# Fitting a minibinder to bacterial thymidylate kinase

This site on bacterial thymidylate kinase poses a mixed chemical problem: its helices display leucines, alanines and a tryptophan alongside charged and polar side chains. A 69-residue minibinder meets this surface with its second and third helices.

Target sequence: MQRLLLTLEGIEGSGKSTQAQRLKAFLDSRGIPSILTREPGGSPLGERIREMILTPGKEPLTPEAEVLLFLAARAQHVRRIIGPALDKGEVVICDRFTDATLAYQGGNGTISDELLRSLNRWATGAISPTRTYLIDVPVDVGLARAKRRRAQSAPDRFESEGAPFFEAVRKRYLEIARSESERFVVLRGTDPEEVVAHQIQKDVDSLLSGRTHNPSR

Starting binder: GESRAERHRREFERVKATGDRDRLRAKGKELFEFFMEALEAYERDPSPENERDVLAAFDLAAQAIKALA

None of these binders was made or assayed, so every structure and outcome is a computed prediction. Each variant is compared with the template, the best design so far.

## F to L at position 32

Problem: Binder F32, on helix 2, lies against target L68, L71, A72, A75 and W122. Does leucine here reduce predicted binding?

Solution: Yes, it reduces it sharply, leaving no reliable pose. Leucine probably cannot fill the space the ring occupies.

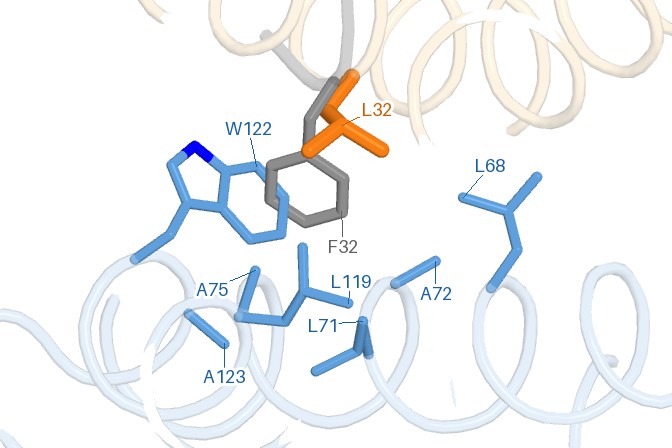
F (gray) to L (orange) at position 32, with target residues including L71 and W122 in blue. Each close-up shows one of several predicted models, with close polar atoms joined by dashes; the text goes by what most predictions agree on, which may be fewer bonds.

## I to W at position 65

Problem: Binder I65, on helix 3, touches target E64, L68 and L119. Tighter or looser predicted binding with tryptophan?

Solution: Much looser. The binder has no dependable placement, perhaps because the double ring is too bulky here.

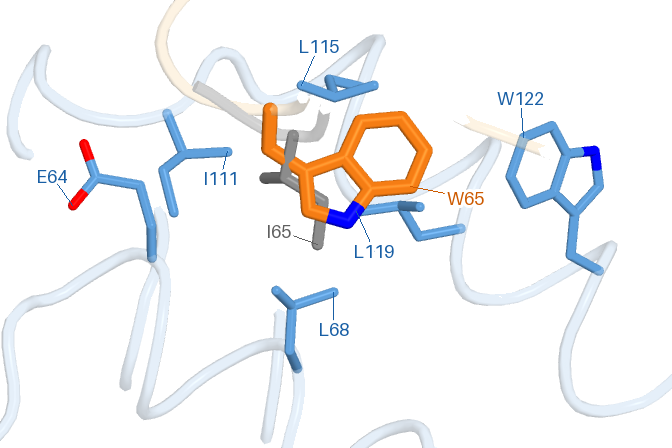
I to W at position 65, with target E64, L68 and L119.

## F to Y at position 32

Problem: Tyrosine adds a hydroxyl to binder F32, amid the target's nonpolar side chains. Rate its predicted effect: helps, hurts, or neutral?

Solution: Hurts badly, and the docking becomes uncertain. Burying a hydroxyl without a hydrogen-bond partner is a likely cost.

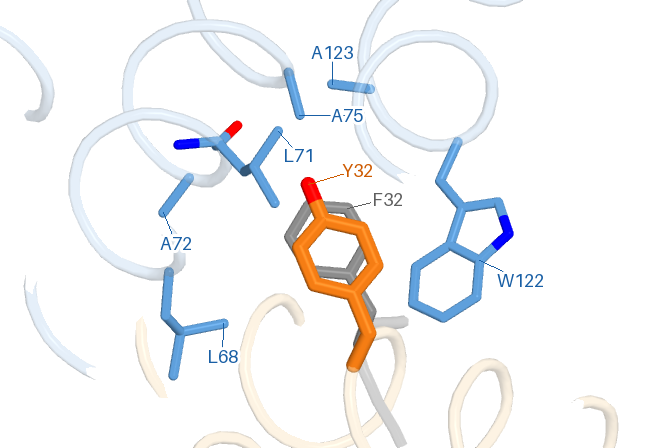
F to Y at position 32, with target L71, A75 and W122.

## M to L at position 36

Problem: Binder M36, on helix 2, contacts target A72, A75 and Q76. Sort the leucine variant: stronger binder, weaker binder, or no change?

Solution: Stronger binder, by prediction, and it becomes the template. Binder L36 keeps both alanine contacts and gives up Q76. Being less flexible, leucine may lose less freedom on settling against the alanines.

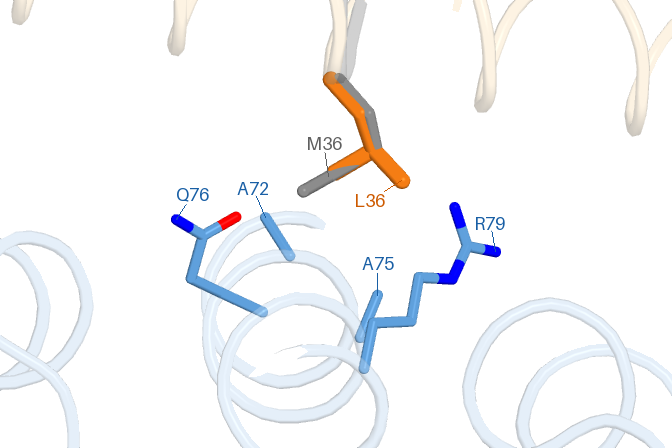
M to L at position 36, with target A72, A75 and Q76.

## R to E at position 25

Problem: In the template, R25 on helix 2 only grazes target S118 and W122. Does glutamate reduce predicted binding?

Solution: No, binding roughly holds, and the template keeps arginine. Binder E25 hydrogen-bonds to target S118, which alone seems to bring little net gain.

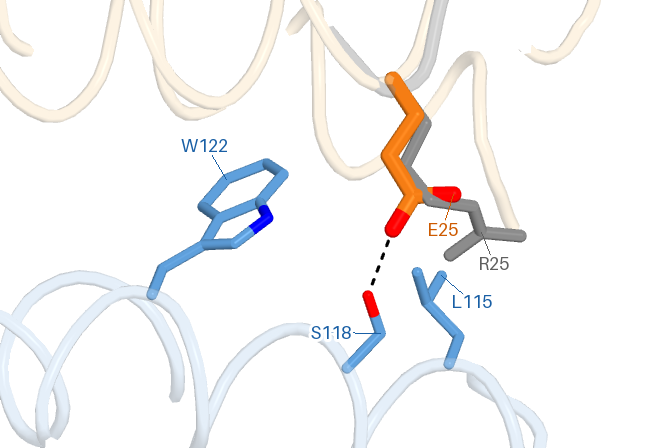
R to E at position 25, with target S118 and W122.

## E to D at position 40

Problem: Binder E40, on helix 2, forms a salt bridge with target R80. Tighter or looser modelled binding with aspartate?

Solution: Far looser, with no trustworthy pose. Aspartate keeps the charge but is one carbon shorter, so it may fall short of the arginine.

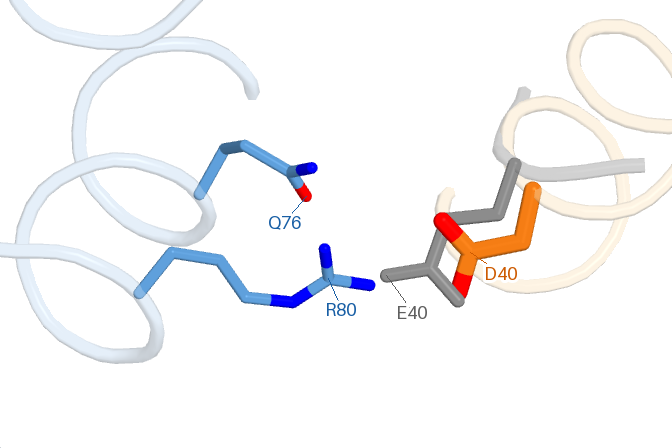
E to D at position 40, overlaid on the template's pose, with target Q76 and R80.

## L to A at position 68

Problem: The binder's own L68, on helix 3, rests on target L115 and W122. Rate alanine: helps, hurts, or neutral?

Solution: Hurts predicted binding greatly. Alanine retains target L115 but loses W122, suggesting that leucine's reach is needed to cover the tryptophan.

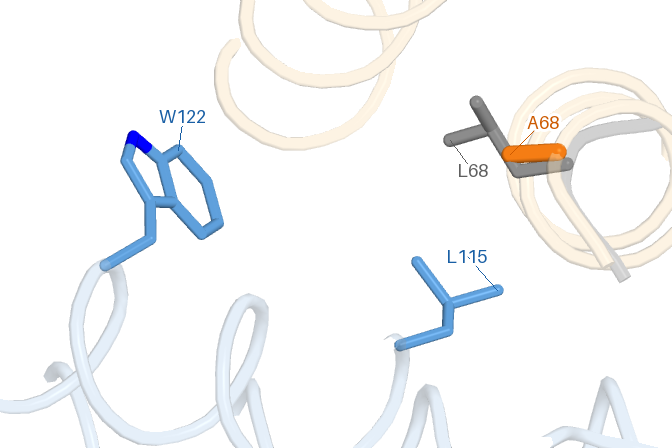
L to A at binder position 68, with target L115 and W122.

## A to D at position 61

Problem: Binder A61, on helix 3, sits against target L68. Which bin fits aspartate: stronger binder, weaker binder, or no change?

Solution: A much weaker predicted binder. Aspartate still touches that leucine, but binder F32 loses target A123 and binder L39 loses target L45. A larger, charged group against nonpolar surface may shift the whole binder.

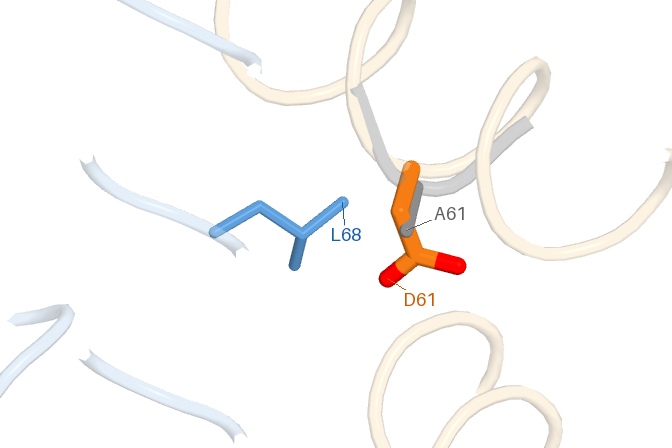
A to D at position 61, with target L68.

## F to V at position 35

Problem: Binder F35, on helix 2, covers target L68 and A72. Does valine reduce computed binding?

Solution: Yes, severely, and no convincing complex emerges. Valine is probably too short to span both residues, and it also suits helices less well.

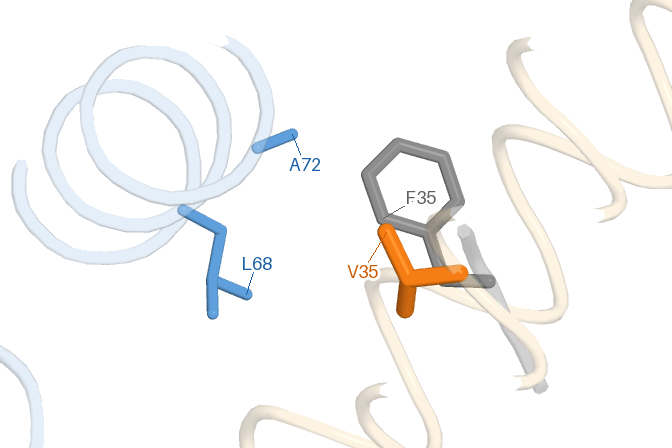
F to V at position 35, with target L68 and A72.

## R to N at position 25

Problem: Binder R25 makes only glancing contact with target S118 and W122. Tighter or looser predicted binding with asparagine?

Solution: Tighter, so N25 joins L36 in the template. Asparagine hydrogen-bonds to both target residues, and binder I65 gains contact with target W122. The short amide may succeed by engaging the tryptophan too, whereas glutamate bonds only to the serine.

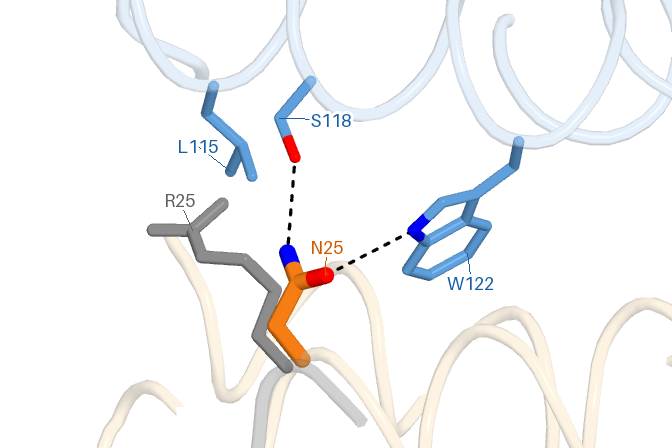
R to N at position 25, with target S118 and W122.

## E to R at position 43

Problem: Binder E43, on helix 2, leans on target L45 and forms a salt bridge with target R48. Rate arginine: helps, hurts, or neutral?

Solution: Hurts heavily in the prediction, which gives no secure placement. The substitution presumably turns attraction to the target arginine into repulsion.

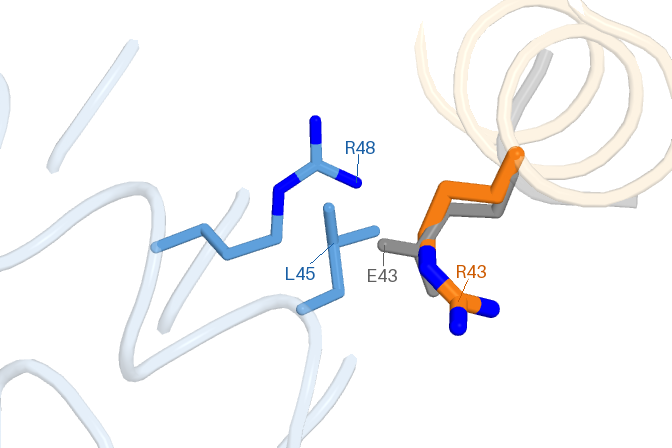
E to R at position 43, overlaid on the template's pose, with target L45 and R48.

## A to S at position 62

Problem: Binder A62, on helix 3, just brushes target E64 and L68. Sort the serine variant: stronger binder, weaker binder, or no change?

Solution: Essentially no predicted change, so alanine stays. Serine skims the same residues plus target A65, probably too lightly to matter.

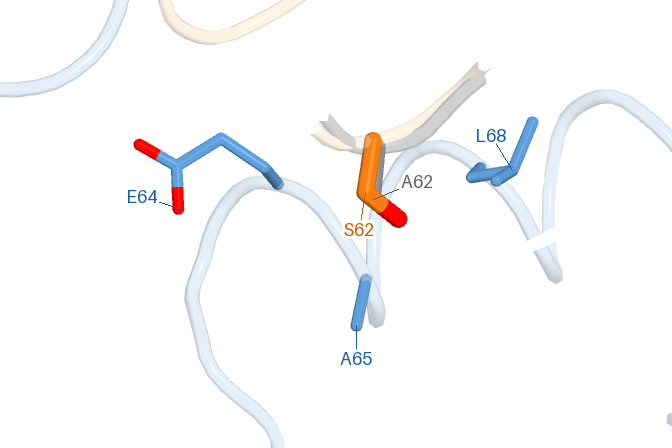
A to S at position 62, with target E64, A65 and L68.

## E to R at position 33

Problem: Binder E33, on helix 2, pairs its charge with target R79. Does arginine reduce predicted binding?

Solution: Yes, by a wide margin. Binder R33 finds no lasting target contact. The salt bridge is gone, and like charges probably keep the two arginines apart.

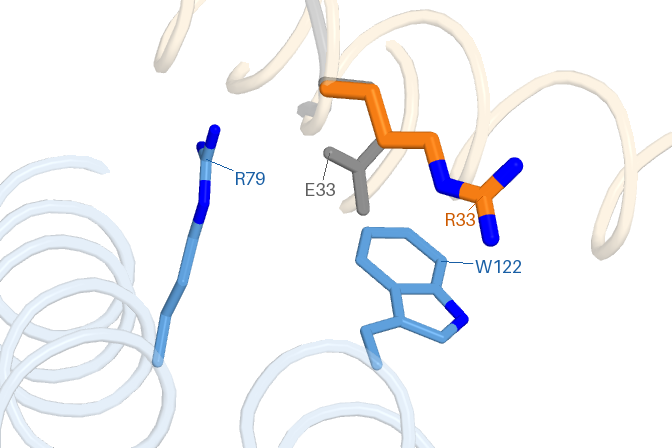
E to R at position 33, with target R79 and W122.

## L to P at position 36

Problem: Binder L36 lies over target A72 and A75. Tighter or looser expected binding with proline?

Solution: Much looser, with no credible bound arrangement. Proline lacks the backbone hydrogen that helical bonding requires, so it likely distorts helix 2.

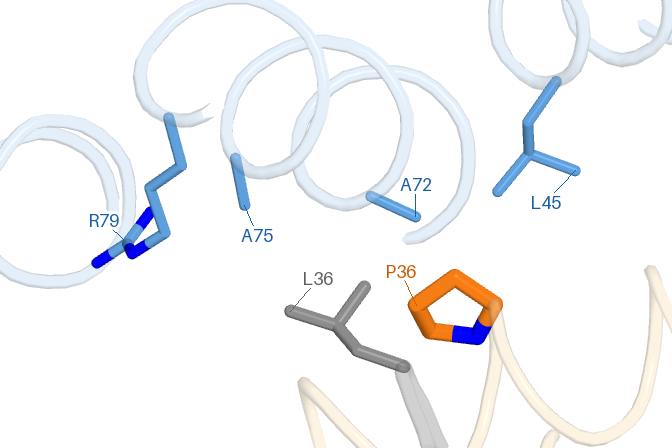
L to P at position 36, with target A72 and A75.

## I to N at position 65

Problem: Binder I65 now contacts target E64, L68, L119 and W122. Rate asparagine: helps, hurts, or neutral?

Solution: Hurts modelled binding severely, leaving the pose in doubt. A polar amide probably sheds its water with little return on this largely oily patch.

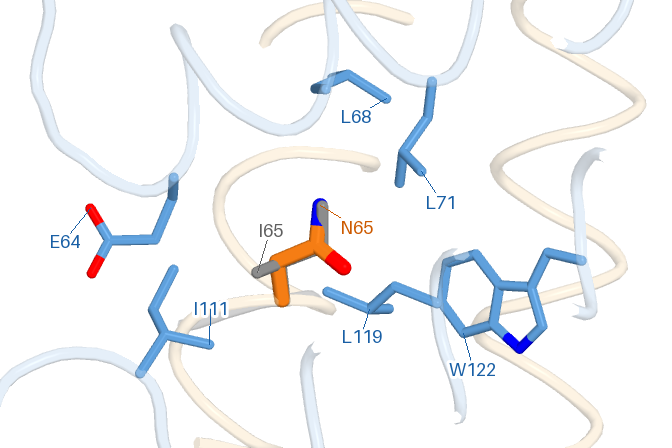
I to N at position 65, overlaid on the template's pose, with target L68, L119 and W122.

## A to V at position 61

Problem: Binder A61 meets target L68 with a lone methyl group. Which bin fits valine: stronger binder, weaker binder, or no change?

Solution: Weaker binder, as computed. Valine keeps that contact, but binder I65 loses target W122. Even uncharged bulk may nudge helix 3 away, though the penalty is milder than with aspartate.

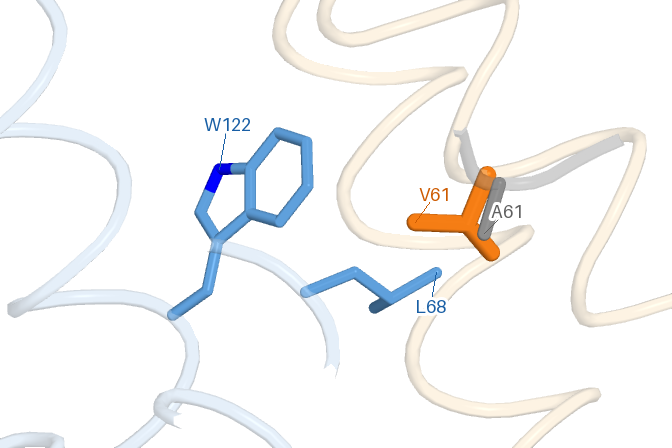
A to V at position 61, with target L68 and W122.

## F to W at position 35

Problem: The ring of binder F35 spans target L68 and A72. Does tryptophan reduce predicted binding?

Solution: Yes, it reduces it. Tryptophan keeps both contacts and adds target L69, but binder F58 loses that same leucine. The larger ring may displace its neighbor.

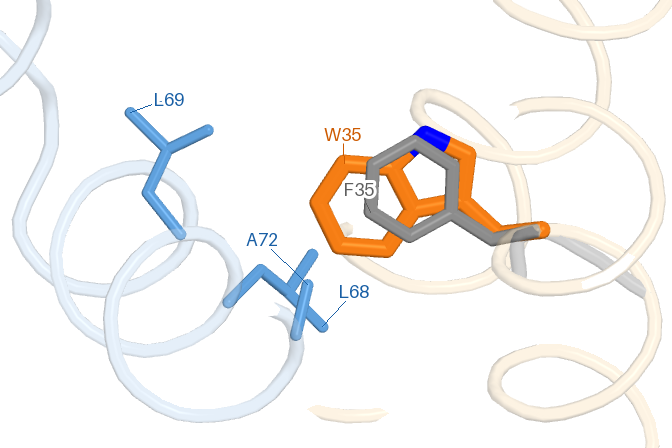
F to W at position 35, with target L68, L69 and A72.

## The resulting design

The best design carries two substitutions, M to L at position 36 and R to N at position 25. It is predicted to bind far better than the start, with a confidently modelled interface.

Final binder: GESRAERHRREFERVKATGDRDRLNAKGKELFEFFLEALEAYERDPSPENERDVLAAFDLAAQAIKALA

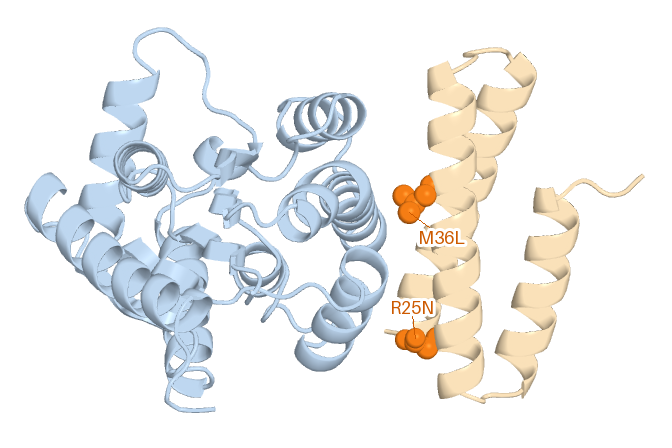
The final complex, with the target pale blue, the binder pale orange and the substituted side chains as orange spheres.

## What this target wants

The predictions favor a closely fitted nonpolar center on the binder: phenylalanines at 32 and 35, leucines at 36 and 68, isoleucine at 65 and a small alanine at 61. Together these cover the surface around target L68, A72 and W122. Binder K29, L39, F58 and K66 also make contacts, but no variant tests them.

Around that center, they favor glutamates at binder positions 33, 40 and 43, facing target R79, R80 and R48 respectively, and an asparagine at 25 that bonds to target S118 and W122. Binder position 62 accepts alanine or serine.

They argue against arginine at 33 or 43, a shortened acid at 40, proline at 36, polar groups at 32, 61 or 65, smaller side chains at 32, 35 or 68, and extra bulk at 35, 61 or 65.